# Mutating a nanobody against 3-mercaptopyruvate sulfurtransferase

An aspartate sits just beyond a helix in 3-mercaptopyruvate sulfurtransferase from Enterobacterales, offering a negative charge beside a largely nonpolar patch. A nanobody was modelled against this site. Nothing was measured: every structure was computed, and every binding outcome was inferred from those structures.

Target sequence: MSTTWFVGADWLAEHIDDPEIQIIDARMASPGQEDRNVAQEYLNGHIPGAVFFDIEALSDHTSPLPHMLPRPETFAVAMRELGVNQDKHLIVYDEGNLFSAPRAWWMLRTFGVEKVSILGVDLQAGSAMICC

Starting nanobody: QVQLQESGGGLVQPGGSLRLSCAASGDTSILQRMGWYRQSPGKQRELVATITRSGTTKHVYSVKGRFTISRENAKNAWYLQMNSLKPEDTGVYYCHALSSSLRDSWGQGTQVTVSS

Computed backbone of the complex, before any changes:
């Protein structure tokens, strides 16, 4: 099955109220930004309808390696609590630098989501495209 | 930034009609999707109708056939024609716009009351 890896902002604006789409805010603080409160940034503003996918909270911290995958049952509970439906088309975004959205995309795919795309078309051109 | 202002609300008897208007100002060239939402007391805000930059319209089932969304390109405005109004249509109606940057803007709301 063909899956679109990326979708543009204009496509998402046109489909934003489609019940078969769920939007995932996967913003994450980059190295050197440790005093950012990304959860608060989400509360202050996000793409309409997006749920916050907290990569830090979802990572397995029992490993010495950062951001290791959680156990499958832990991930499933978290997705259920967020209301994420694995049968829908999930659209993942970050602030437009692709720092964390590919990680969230990969986590979702690894745990069985078939239709996942990353929002982002023109990240470095300064065009009308936006992820924060 | 885009600023939105609604007008046209009021009190109307069941079966009557109202036309809501939303005027947009500011950087309106970036608007991709314009719409109307409503909120009855004690309930969540719900979608009523949308129209895209290309002219595609959608209406929720409860208003289909009674309400019509339209836009006027020259005035940066869109409208909600509400016919055959029912008491359950009572609420605060908000215009809404979504830009190409996926940021939304809301008006302050206009009251529609359908009562005898």
């Amino acid at each position: 099955m063909s899956t679109t890896w990326f979708v543009g902002a204009d496509w998402l604006a046109e489909h934003i109220d489609d019940p078969e789409i769920q939007i995932i805010d996967a913003r994450m603080a980059s190295p050197g930004q440790e005093d950012r409160n990304v959860a608060q940034e989400y509360l202050n503003g996000h793409i309409p309808g997006a749920v916050f996918f907290d990569i830090e909270a979802l990572s397995d911290h029992t490993s010495p390696l950062p951001h290791m995958l959680p156990r499958p049952e832990t991930f499933a509970v978290a997705m259920r609590e967020l209301g994420v439906n694995q049968d829908k088309h999930l659209i993942v975004y970050d602030e437009g630098n692709l720092f964390s959205a590919p990680r969230a995309w990969w986590m979702l795919r690894t745990f069985g989501v078939e239709k996942v795309s990353i929002l982002g078309v023109d990240l470095q051109a300064g065009s009308a495209m936006i992820c924060c | 930034q885009v600023q939105l202002q609604e007008s046209g609300g009021g009190l109307v008897q069941p079966g009557g009609s109202l036309r809501l208007s939303c005027a947009a100002s500011g950087d309106t060239s970036i608007l991709q999707r314009m719409g109307w939402y409503r909120q009855s007391p004690g309930k969540q805000r719900e979608l009523v109708a949308t129209i895209t930059r290309s002219g595609t319209t959608k209406h929720v089932y409860s208003v289909k056939g009674r309400f019509t969304i339209s836009r006027e390109n020259a005035k940066n405005a869109w409208y909600l024609q509400m016919n055959s109004l029912k008491p359950e249509d009572t609420g605060v109606y908000y215009c809404h716009a979504l830009s190409s940057s996926l940021r939304d803007s809301w008006g302050q709301g206009t009251q529609v009351t359908v009562s005898s």

Residues were numbered sequentially along each chain, not by an antibody scheme. At the start, the binder's R33 formed a salt bridge with that aspartate, target D17, while its CDR3 loop lay across the nonpolar patch. Each step modified the best design so far, the incumbent.

## Step 1: S29F

Binder S29, in CDR1, had no consistent contact with the target. S29F improved predicted binding and was kept. The phenylalanine found no partner either, but binder R33 gained packing against target A13. Any benefit was probably indirect, perhaps through the shape of CDR1.

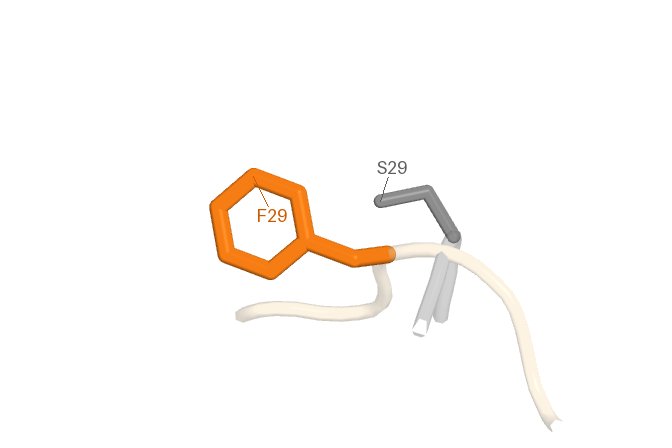
Overlay of S29F, with the old side chain gray and the new one orange; target residues, blue in these close-ups, are too distant to appear. Only one of the repeated predictions is pictured each time, with dashes for its possible hydrogen bonds; the text follows the consensus of the predictions, so the two can differ.

## Step 2: S101R

Binder S101, in CDR3, only grazed target I47. S101R was likely a setback and was dropped. The arginine made no lasting contact, and binder L98 lost its packing on target I16, suggesting that the larger residue had disturbed the loop.

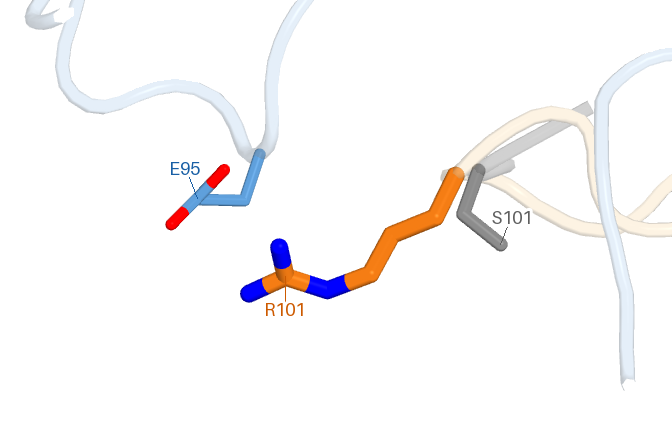
S101R, shown with target E95.

## Step 3: L98I

Binder L98, in CDR3, packed against target A13, I16 and P48. The L98I variant's affinity was estimated to be far below the incumbent's, and it was discarded. It could not be placed on the target with confidence. Isoleucine is as hydrophobic as leucine but branches nearer the backbone, so shape probably mattered here.

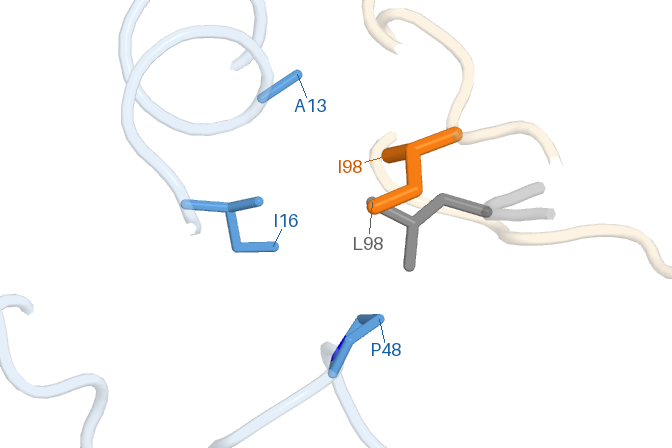
L98I, shown with target A13, I16 and P48.

## Step 4: Q32A

Binder Q32, in CDR1, hydrogen-bonded to target D10 and packed against it. With Q32A, predicted affinity rose, and the variant became the incumbent. The alanine only brushed target D10 and A13. The hydrogen bond was evidently dispensable, and a smaller side chain may have let the binder settle more comfortably against the helix.

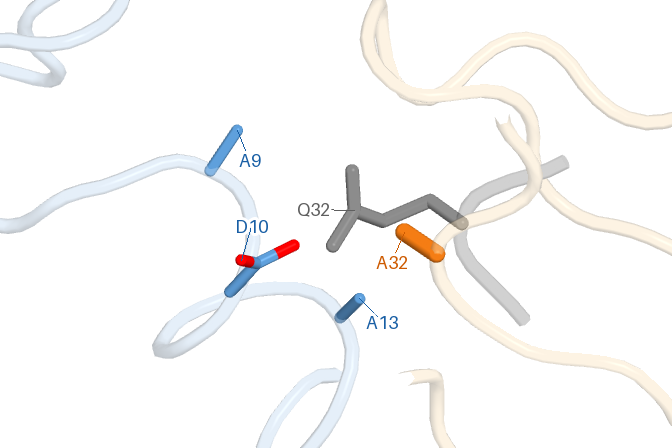
Q32A, shown with target A9, D10 and A13.

## Step 5: S101R

Binder S101 still grazed target I47 when S101R was tried again, now alongside A32. The variant was predicted to bind about as before, so the incumbent stayed. Arginine made the same marginal contact as serine. The difference from step 2 suggested that this mutation's effect depended on its background.

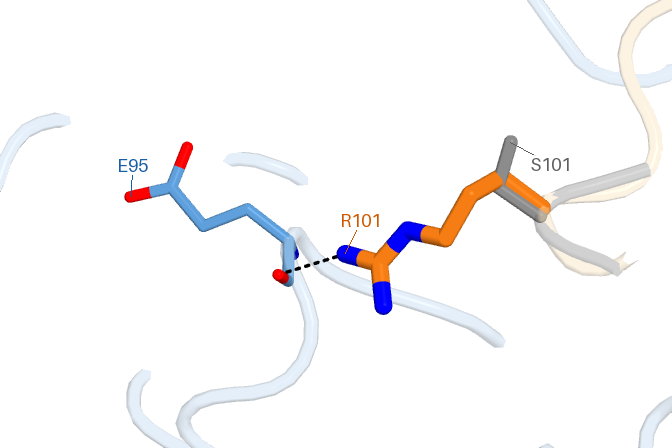
S101R in the A32 background, shown with target E95.

## Step 6: D104E

Binder D104, in CDR3, packed on target P48. D104E strengthened modelled binding and was carried forward. Glutamate packed on the same proline and kept the negative charge. Its extra methylene may have fitted the ring better, although the contacts showed no new partner.

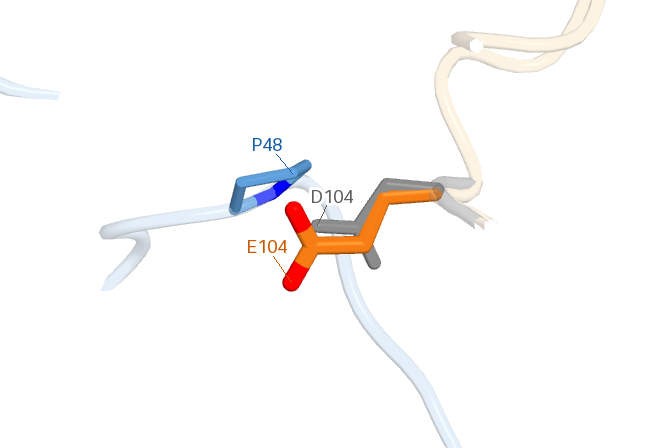
Overlay of D104E, shown with target P48.

## Step 7: S99N and S101R

Two CDR3 serines changed together: S99, which had no regular target contact, and S101, which skimmed target I47. The pair was likely an improvement, and both mutations were kept. N99 remained without a partner and R101 still only skimmed I47, leaving the gain unexplained. Neither was tested alone on this incumbent, so neither could take the credit.

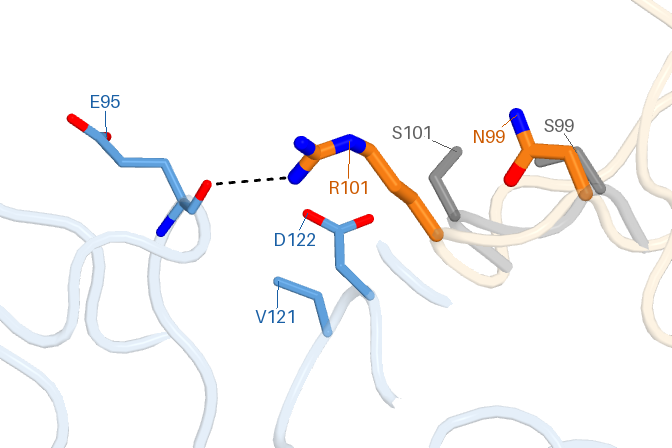
S99N and S101R, shown with target E95, V121 and D122.

## Step 8: L98D and L102S

Binder L98 rested on target A13, I16 and P48, and binder L102, also in CDR3, on target A9, L12, A13 and I47. The double variant's estimated affinity was far lower than the incumbent's, and it was rejected. No reliable binding mode emerged. A charged and a small polar side chain were probably poor covers for this nonpolar patch, though their effects could not be separated.

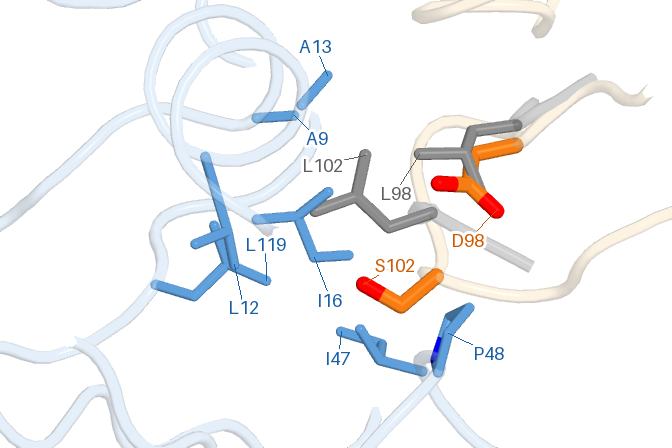
Overlay of L98D and L102S, shown with target A9, L12, A13, I16, I47, P48 and L119.

## Step 9: R103I

Binder R103, in CDR3, had begun against target C132 but now packed on target H46, close to the like charge of target R27. With R103I, predicted affinity fell, and the arginine stayed. Isoleucine had no persistent target contact. Losing the H46 packing apparently outweighed any relief from repulsion.

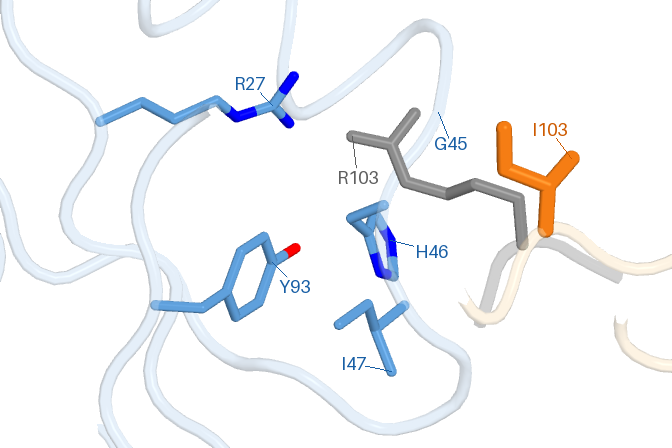
R103I, shown with target R27, G45, H46, I47 and Y93.

## Step 10: K58Y

Binder K58, in CDR2, hydrogen-bonded to the backbone of target E14. Carrying K58Y, the binder was expected to hold the target more loosely, and the mutation was dropped. Tyrosine made no regular contact. Lysine's flexible chain probably brought a donor to the backbone in a way the rigid ring could not.

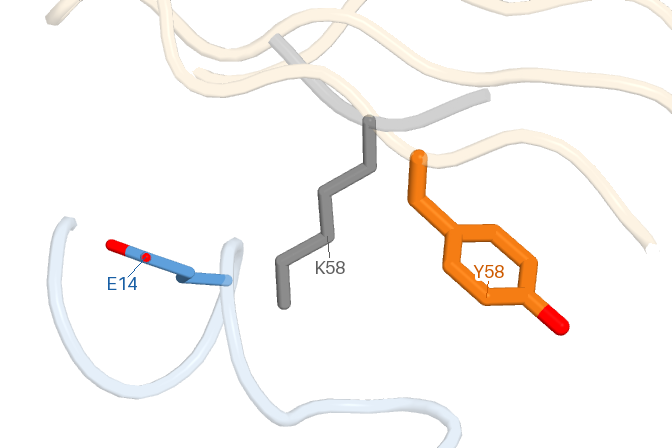
K58Y, shown with target E14.

## Step 11: R33Y

Binder R33, in CDR1, packed on target A13 and formed the salt bridge with target D17. R33Y greatly weakened predicted binding and was discarded. The variant's position on the target became uncertain. Tyrosine cannot supply a positive charge, so the ion pair may have been an anchor, although the change in shape could also have contributed.

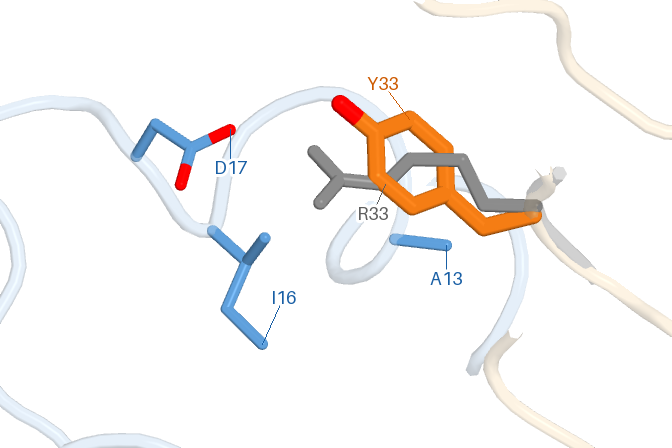
Overlay of R33Y, shown with target A13, I16 and D17.

## Step 12: R101K

Binder R101 made only glancing contact with target I47. R101K was likely a wash, and the incumbent stood. Lysine kept both the charge and that faint contact, suggesting that arginine's guanidinium group had no special role.

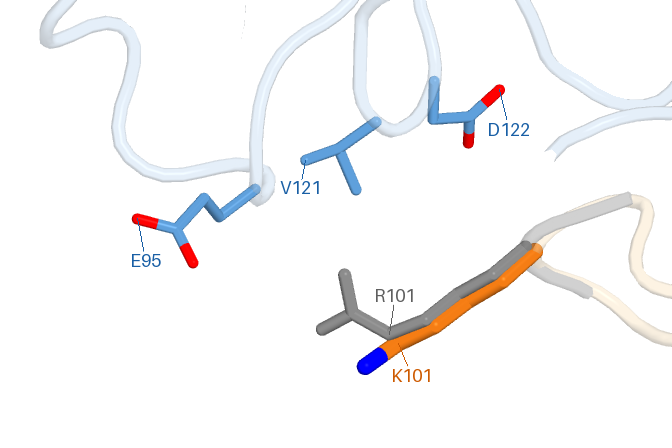
R101K, shown with target E95, V121 and D122.

## Step 13: R101K and E104W

Binder R101 brushed target I47, while binder E104 packed on target P48. With both replaced, estimated affinity was far below the incumbent's, and neither mutation was kept. No dependable placement was found. Because R101K alone had changed little, E104W was the likelier cause, perhaps through its bulk or the lost charge.

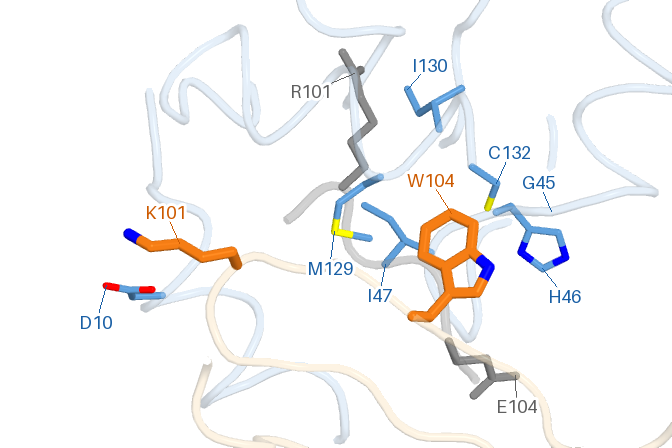
R101K and E104W, shown with target D10, G45, H46, I47, M129, I130 and C132.

## Step 14: R103N

Binder R103 still lay against target H46, near target R27. When R103N was introduced, modelled affinity declined, and the incumbent remained. Asparagine hardly reached H46. A polar and a nonpolar replacement had now both fared worse, consistent with arginine's length being useful.

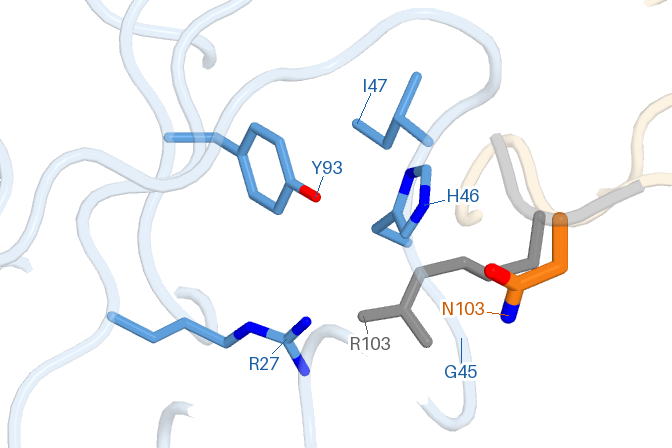
R103N, shown with target R27, G45, H46, I47 and Y93.

## Step 15: L102G

Binder L102 packed among target A9, L12, A13 and I47. The L102G variant was predicted to bind far more loosely and was rejected. It had no trustworthy placement on the target. Glycine removed the whole side chain, probably leaving the patch uncovered and the loop more mobile.

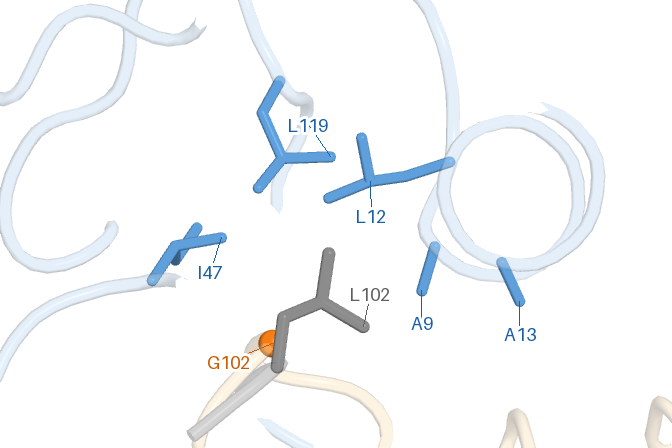
L102G, shown with target A9, L12, A13, I47 and L119.

## The resulting design

The best design came from step 7 and carried S29F, Q32A, S99N, S101R and D104E. Its predicted binding was far better than the starting nanobody's, and its interface was modelled with confidence.

Final nanobody: QVQLQESGGGLVQPGGSLRLSCAASGDTFILARMGWYRQSPGKQRELVATITRSGTTKHVYSVKGRFTISRENAKNAWYLQMNSLKPEDTGVYYCHALNSRLRESWGQGTQVTVSS

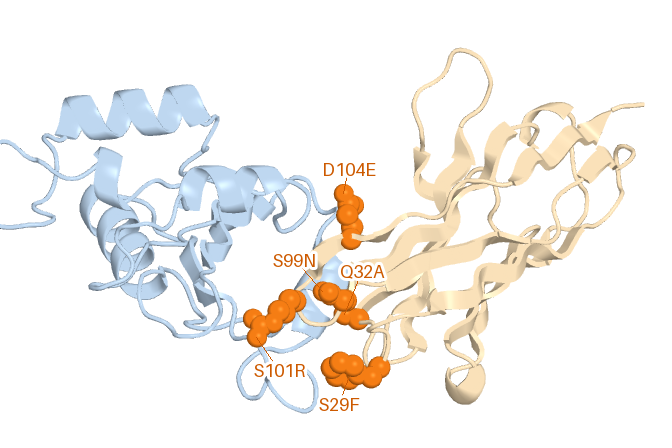
The final complex, with the target pale blue, the binder pale orange and the mutated side chains as orange spheres.

## What this target wants

The predictions favored leucines at binder positions 98 and 102, covering target A9, L12, A13, I16, I47 and P48. They also favored long, positive side chains: binder R33 paired with target D17, K58 reaching the backbone of target E14, and R103 lying on target H46. In CDR2, binder R53 formed a salt bridge with target D10, and T52 and T56 packed on target E14, but these three were never varied.

Around that core, the models preferred a small alanine at binder position 32, glutamate at 104 and phenylalanine at 29, with N99 and R101 helping as a pair. They argued against isoleucine at 98, stripping away the leucines, tyrosine at 33 or 58, shorter side chains at 103 and, probably, tryptophan at 104.